Engineer: A glutamate on one strand of the target meets arginines from both the framework and CDR3 of this nanobody. The target is a GIY-YIG domain-containing protein from Roseivirga.

Its sequence is: MHCVYILYSPSVNRYYVGETAFVSGRLEQHNTGFYKNASTKSASDWELFLEIECIDRSQALKVERFIKQQKSRKFIERLRSEPKIIEDILLRFS

The starting nanobody is: DVQLQASGGGSVQAGGSLRLSCVASQNVSRFISLGWYRQVPGSQRERVALIFVDRLVYAGSVEGRFTISRDNAKNSIYLQMNNLKPEDSAVYYCRALRGLGYWGQGTQVTVSS

In silico complex, binder last:
Amino acid sequence: MHCVYILYSPSVNRYYVGETAFVSGRLEQHNTGFYKNASTKSASDWELFLEIECIDRSQALKVERFIKQQKSRKFIERLRSEPKIIEDILLRFS
Amino acid sequence: DVQLQASGGGSVQAGGSLRLSCVASQNVSRFISLGWYRQVPGSQRERVALIFVDRLVYAGSVEGRFTISRDNAKNSIYLQMNNLKPEDSAVYYCRALRGLGYWGQGTQVTVSS
Repeated sequence: MHCVYILYSPSVNRYYVGETAFVSGRLEQHNTGFYKNASTKSASDWELFLEIECIDRSQALKVERFIKQQKSRKFIERLRSEPKIIEDILLRFS
Repeated sequence: DVQLQASGGGSVQAGGSLRLSCVASQNVSRFISLGWYRQVPGSQRERVALIFVDRLVYAGSVEGRFTISRDNAKNSIYLQMNNLKPEDSAVYYCRALRGLGYWGQGTQVTVSS
């Protein structure tokens, strides 16, 4: 299983986009500072904002890259409010 | 917000069949992916079968033996498991995803040789 996940921290008001085979374990690792050089070290209150299951790791990496390349907080927020956009992205990189 | 109720697990001899059911509290047609996953103690959950957008996807180890399906009228997804093997023994979880993912509580499947 591979997922693109987006985390949100209310304390620093930031989003983080990542890819993993295991979202729940990865979320705890971010909140405990396990990933020393990840930008998520700036907070310990990361919450799962969005999860996008992908067919394989190749699709997950392409989707992750596409979302990061938008460099847009507004785009991230639209993904959650307009799930059809998620479906279109998955079909594009299928 | 979304609750998933998995059932249908049990004990069966190798070569036997089981049918797992998962009832959702919302219309299953609204999810981008619906699936069955399984876990043995000490391992991560692994994908068994997935209804993904417009495709069906199976793990190689179950292809030809397991069939995932859904019934929109009953807000349910199913896993028909045929020709069961001891290595299919696990806790099986249903999952539904549309922006956020939701898990059912597991149902134990035990296959004895």

How do they fit together?

Analyst: Every structure and binding effect here is computed, not measured. Numbered sequentially along each chain, with no antibody scheme, that glutamate is target E53. It forms salt bridges with binder R47 and R95 and a hydrogen bond with binder Y37. R95 also pairs with target E51, whose backbone hydrogen-bonds to that of binder G99. In CDR2, F52 rests against target C54, I55 and L90, and V53 against target E87 and L91.

Engineer: Call the best design so far the template. What does the change S33V/L50E do to it?

Analyst: It is predicted to impair binding severely. In the template, S33 in CDR1 grazes target E53, and framework L50 lies against it. The mutant has no reliable pose, so its contacts are unknown. A new carboxylate beside E53 may be repelled, but the two changes cannot be separated.

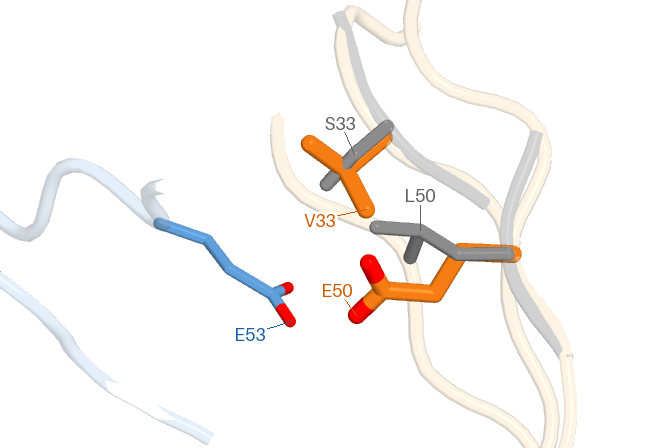
S33V/L50E is overlaid on the template's pose near target E53, with old side chains gray, new ones orange and target residues blue. Dashes in these pictures mark polar contacts in a single prediction; the text follows the consensus of the predictions, so the two can differ.

Engineer: What about V53F/D54E/R95Y?

Analyst: This mutant is also predicted to impair binding greatly, and its placement is uncertain. Tyrosine cannot replace the salt bridges from R95 to target E51 and E53. Binder V53 and D54 also both grow beside the target helix carrying L91, so lost charge and crowding are both plausible causes.

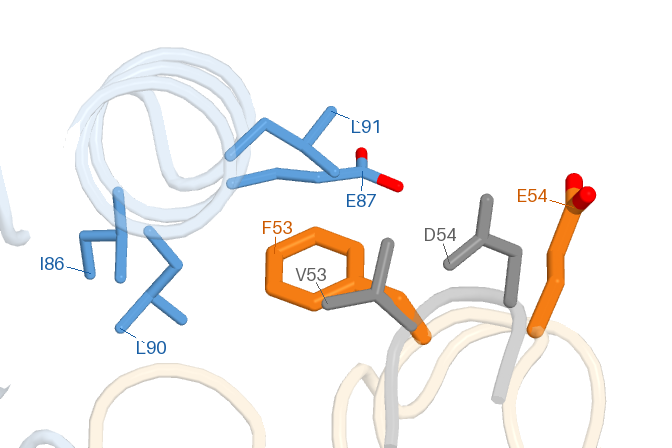
V53F and D54E are overlaid on the template's pose beside target I86, E87, L90 and L91.

Engineer: And F52P/R95I?

Analyst: Predicted binding is badly impaired, with no dependable pose. Proline removes the ring that covers target C54, I55 and L90 and may distort CDR2, while isoleucine removes the positive charge facing the target glutamates. Either could be enough.

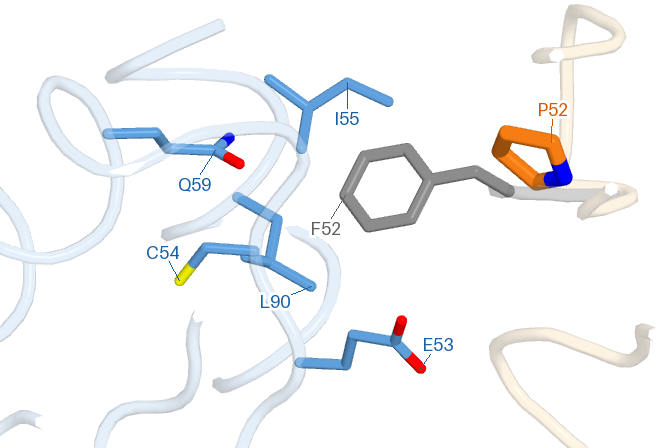
F52P is overlaid on the template's pose among target E53, C54, I55, Q59 and L90.

Engineer: How does V53L fare?

Analyst: It is predicted to improve binding, and becomes the template. Valine contacts target E87 and L91, whereas the longer leucine reaches L90 on the same helix, probably a better hydrophobic fit. Binder R47 also gains contact with target M1, and binder F52 with target E53.

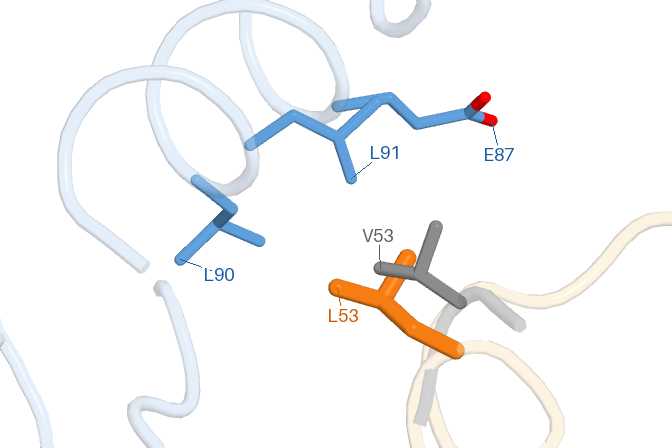
V53L is shown beside target E87, L90 and L91.

Engineer: What happens with F52A/R55P/R98K?

Analyst: The combination is predicted to impair binding sharply, and no trustworthy pose emerges. Alanine strips away most of binder F52's packing surface. R55 has no stable target contact, but proline could reshape CDR2. In CDR3, lysine keeps the charge of R98 yet may not reproduce its contact with target P83 or its salt bridge to target E87.

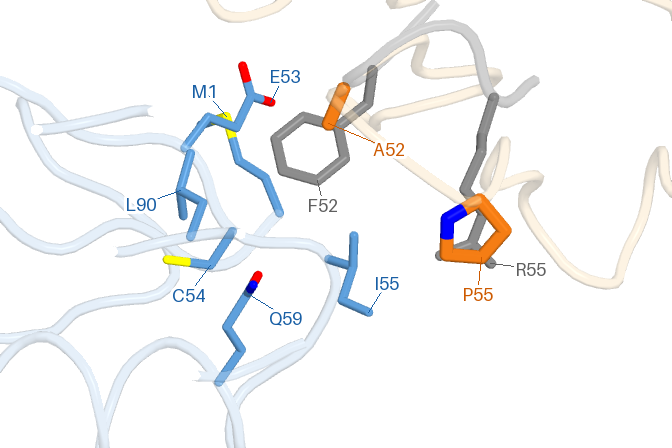
F52A and R55P are shown with target residues including C54, I55 and L90.

Engineer: And R55Y alone?

Analyst: It is predicted to impair binding. Neither arginine nor tyrosine touches the target consistently here. Binder F52 loses its contact with target E53, but the contacts offer no direct explanation.

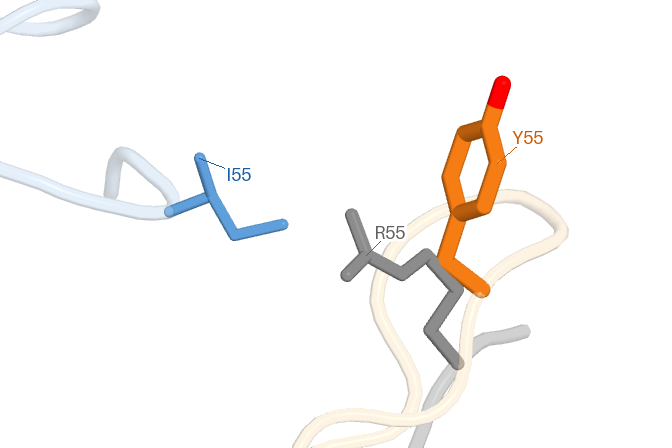
R55Y is shown near target I55.

Engineer: What does L50H/R98E/G99M do?

Analyst: Binding is predicted to be heavily impaired, and the mutant cannot be placed reliably. R98E turns the partner of target E87 into a like charge, a plausible cost. However, the framework histidine near target E53 and the methionine at the backbone link to target E51 could also contribute.

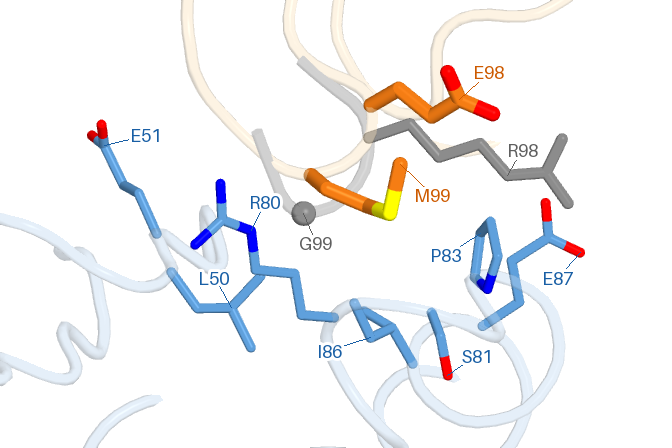
R98E and G99M are shown with target residues including E51, R80, P83 and E87.

Engineer: How about L97V/G99V?

Analyst: This pair is predicted to improve binding greatly, and both changes enter the template. V99 keeps the backbone hydrogen bond to target E51 and adds a side chain against target L50, R80 and P83. V97 only brushes target E51 and E53, where leucine makes fuller contact. Binder L100 now meets target L48 and L50, and the backbone of binder G101 hydrogen-bonds to target E51, while contacts from binder Q44, R47 and F52 to target F22, M1 and E53, respectively, drop away. Valine favors an extended backbone and may seat CDR3 along the target strand, though neither change is isolated.

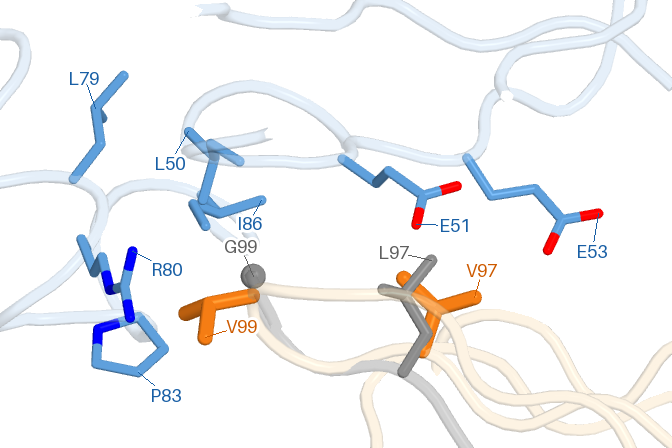
L97V and G99V are shown with target residues including L50, E51, E53, R80 and P83.

Engineer: What does G101Y do?

Analyst: It is predicted to impair binding severely, leaving no credible pose. Glycine at this end of CDR3 brings its backbone up to target E51, and a bulky ring may be incompatible with that approach.

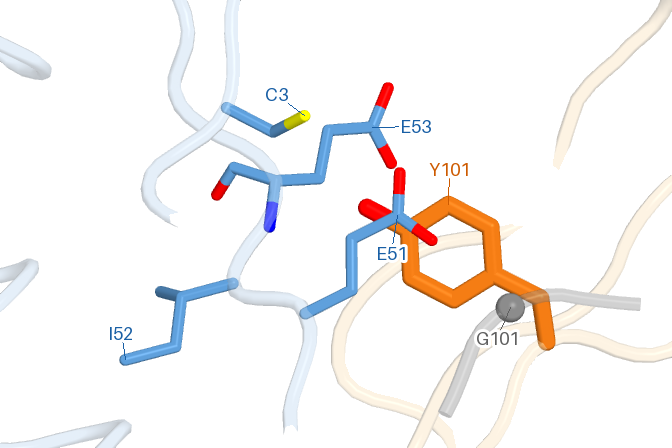
G101Y is shown with target C3, E51, I52 and E53.

Engineer: And S33G?

Analyst: Predicted binding is strongly impaired. In this template, binder S33 hydrogen-bonds to target E53, whereas glycine makes no lasting contact. The cost could come from the missing hydroxyl, a more flexible CDR1, or both.

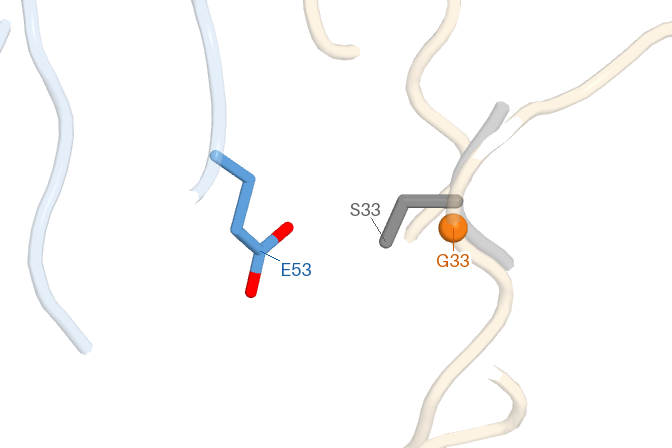
S33G is shown beside target E53.

Engineer: What is the outcome for F52L/L53Y/G101N?

Analyst: Together they are predicted to impair binding greatly, with the pose unresolved. Leucine shrinks the side chain over target C54, I55 and L90, tyrosine adds bulk against target E87, L90 and L91, and asparagine may disturb the backbone bond to target E51. This mutant cannot tell us which matters most.

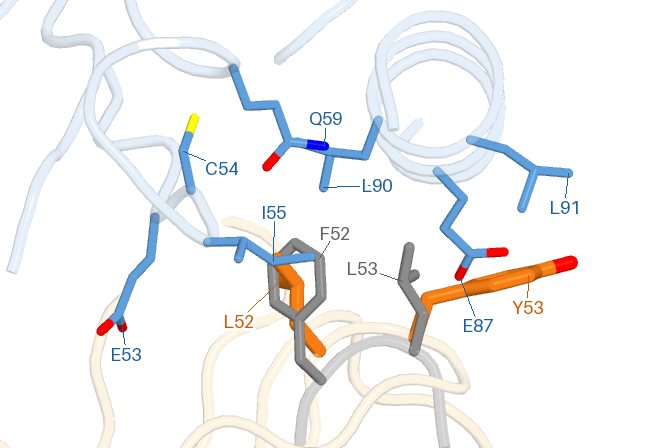
F52L and L53Y are shown with target residues including C54, I55, E87, L90 and L91.

Engineer: And for F52L/R55K/L56I?

Analyst: This set is predicted to improve binding, so it is carried forward. Binder L52 retains the contacts with target C54, I55 and L90, suggesting that the patch needs no aromatic ring. Binder K55 now lies against target I55, while I56, like the leucine before it, has no persistent contact. Binder L50 gains packing against target E53, although S33 loses its hydrogen bond there and binder L100 leaves target L50. No single change can take the credit.

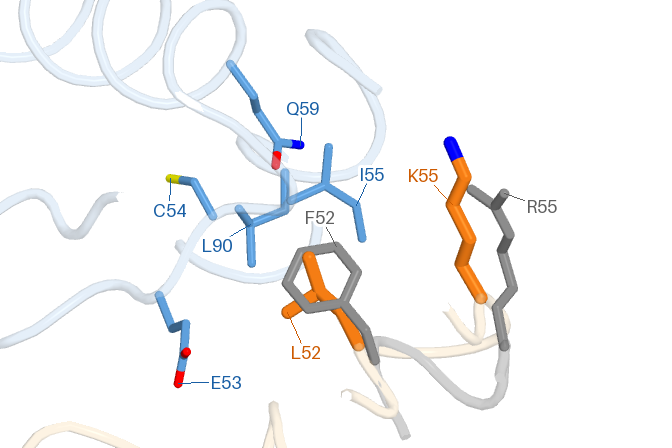
F52L and R55K are shown with target E53, C54, I55, Q59 and L90.

Engineer: How does G101D compare with that template?

Analyst: It is predicted to impair binding. Aspartate touches target E51, but the backbone hydrogen bond is gone and like charges sit close together, both probably unfavorable. Binder V97 also loses contact with E51, though binder S33 regains its bond to target E53.

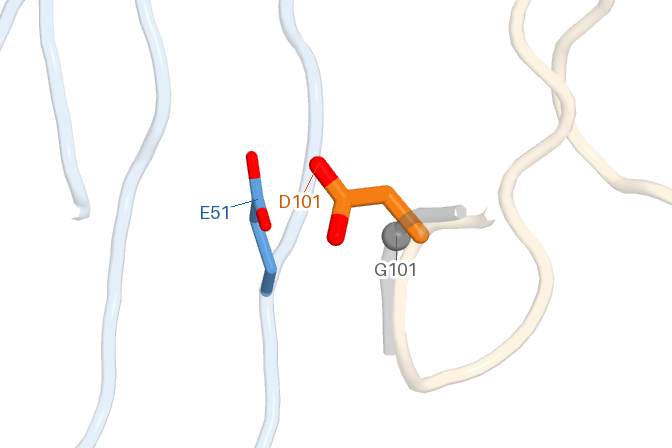
G101D is shown beside target E51.

Engineer: What about L52E/R95A/G101L?

Analyst: Binding is predicted to be drastically impaired, without a convincing pose. The changes put a charge against the hydrophobic patch around target I55 and L90, remove the arginine bridging target E51 and E53, and add bulk beside E51. Any of these could contribute.

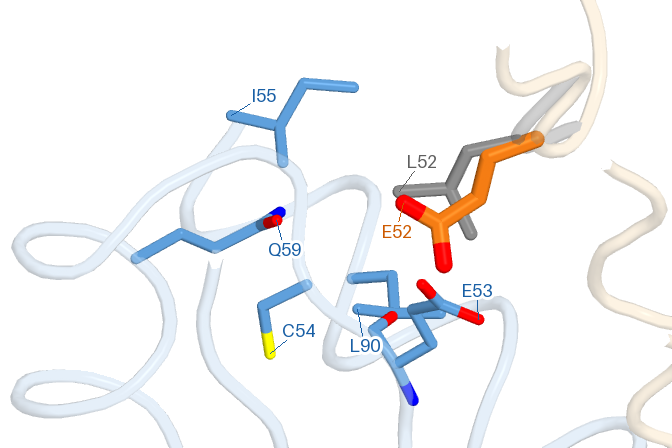
L52E is overlaid on the template's pose among target E53, C54, I55, Q59 and L90.

Engineer: What does the reversal K55R do?

Analyst: It is predicted to leave binding about the same, so the template keeps lysine. Both side chains rest against target I55, presumably through their aliphatic stems. That suggests R55K is not the main source of the earlier gain.

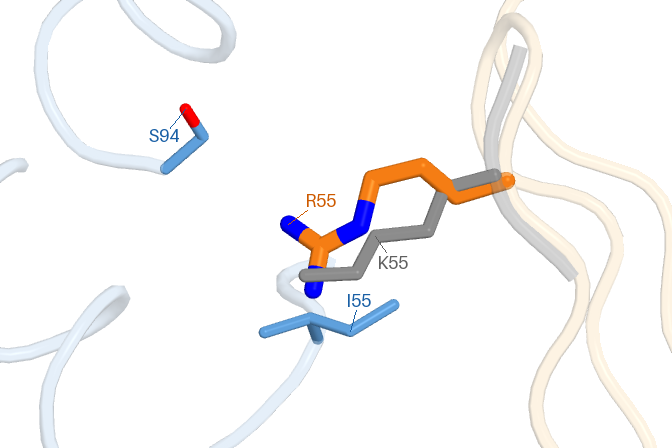
K55R is shown with target I55 and S94.

Engineer: And G101N by itself?

Analyst: This change is predicted to impair binding. Like aspartate, asparagine touches target E51 without the backbone hydrogen bond, binder V97 loses that glutamate, and binder S33 regains target E53. Since asparagine is neutral, repulsion alone seems unable to explain this position.

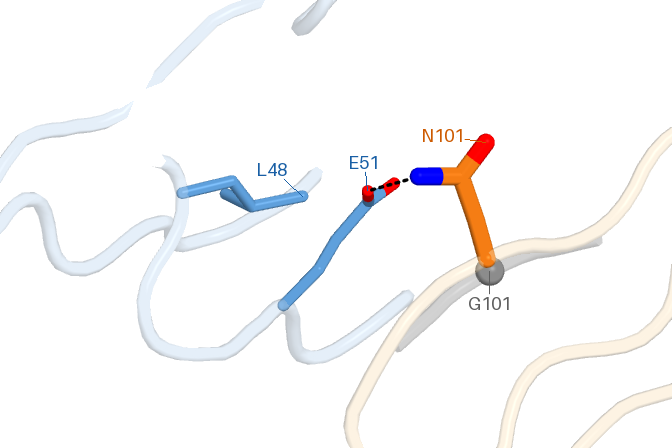
G101N is shown with target L48 and E51.

Engineer: How does K55V/G101R fare?

Analyst: It is predicted to impair binding severely. R101 gains a salt bridge to target E51 and a hydrogen bond to target S24, but loses glycine's backbone bond. Binder V55 only skims target I55, and binder L53 and V97 lose target L90 and E51, respectively. The new polar contacts apparently fail to compensate.

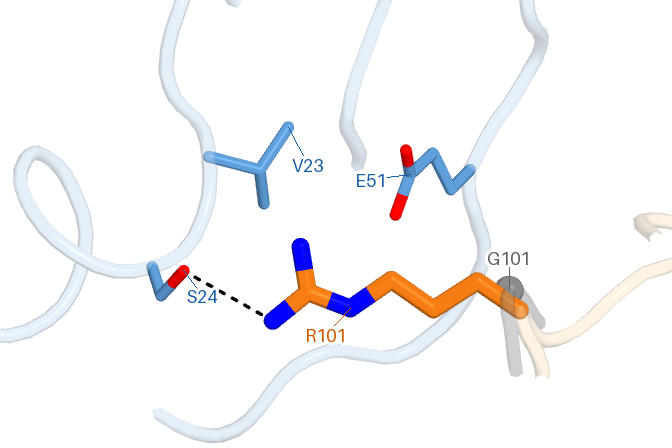
G101R is shown with target V23, S24 and E51.

Engineer: What about L52K/K55Y?

Analyst: Predicted binding is greatly impaired, and the model settles on no reliable arrangement. Lysine brings a charge to where leucine covers target C54, I55 and L90, and burying it is probably costly. The tyrosine near target I55 may share the blame.

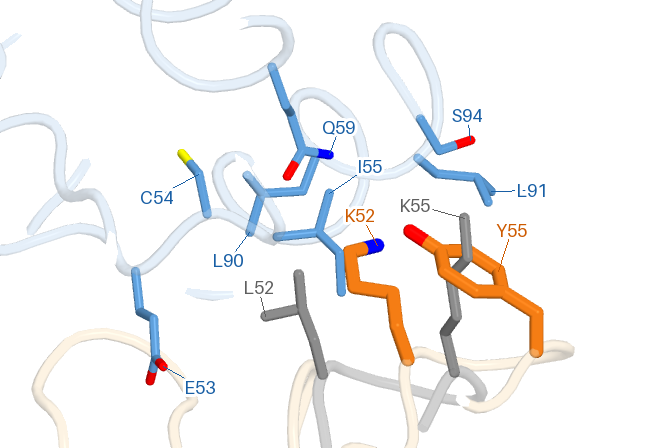
L52K and K55Y are shown with target residues including C54, I55, L90 and S94.

Engineer: And G101K?

Analyst: It is predicted to impair binding sharply. Lysine forms a salt bridge with target E51, but the backbone hydrogen bond disappears, as does the bridge from binder R95 to E51. Binder V97 and V99 also lose target E51 and L50, respectively. Acidic, neutral and basic replacements all fare worse, which suggests that this position needs glycine's small size or backbone freedom.

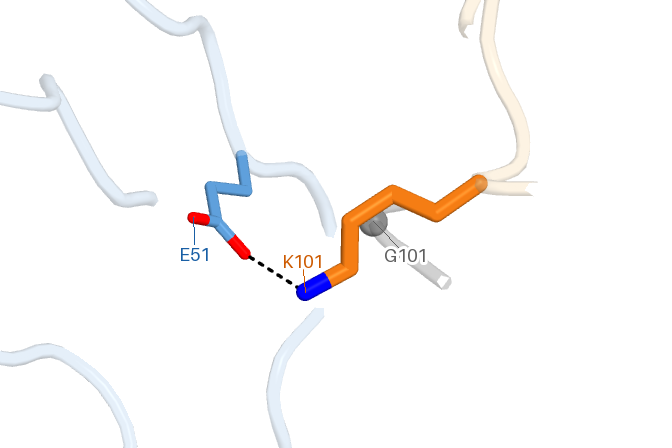
G101K is shown beside target E51.

Engineer: Which design is best overall?

Analyst: The template carrying F52L/V53L/R55K/L56I/L97V/G99V. It is predicted to improve binding greatly over the start, and its interface is modelled with confidence.

Its sequence is: DVQLQASGGGSVQAGGSLRLSCVASQNVSRFISLGWYRQVPGSQRERVALILLDKIVYAGSVEGRFTISRDNAKNSIYLQMNNLKPEDSAVYYCRAVRVLGYWGQGTQVTVSS

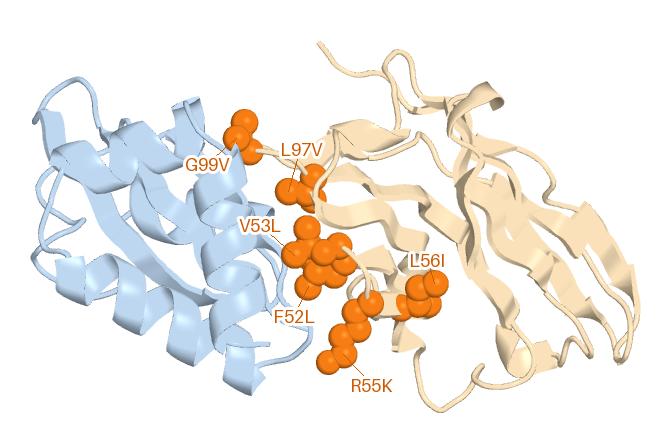
The whole final complex is shown with the target pale blue, the binder pale orange and side chains that differ from the start as orange spheres.

Engineer: So what does this target want from a binder?

Analyst: The predictions favor a charged center with hydrophobic packing on either side. At the center, binder R47, R95 and Y37 meet target E53, and R95 also meets target E51. Every mutant lacking R95 fares far worse, though each has other changes too. Serine is favored over glycine at binder position 33, even though its hydrogen bond comes and goes.

On one side, leucines at binder positions 52 and 53 suit the surface around target I55 and L90, and either lysine or arginine serves at binder position 55. On the other, the favored CDR3 has valines at 97 and 99, L100 against target L48, and backbone hydrogen bonds from V99 and G101 to target E51.

The clearest thing to avoid is a side chain at binder position 101, even one that offers a salt bridge, and tyrosine at 55 is also disfavored. With less certainty, because the changes come in combination, the predictions argue against charge, proline or alanine at binder position 52, aromatic rings at 53, and acidic residues at 50 or 98, which face the target's glutamates.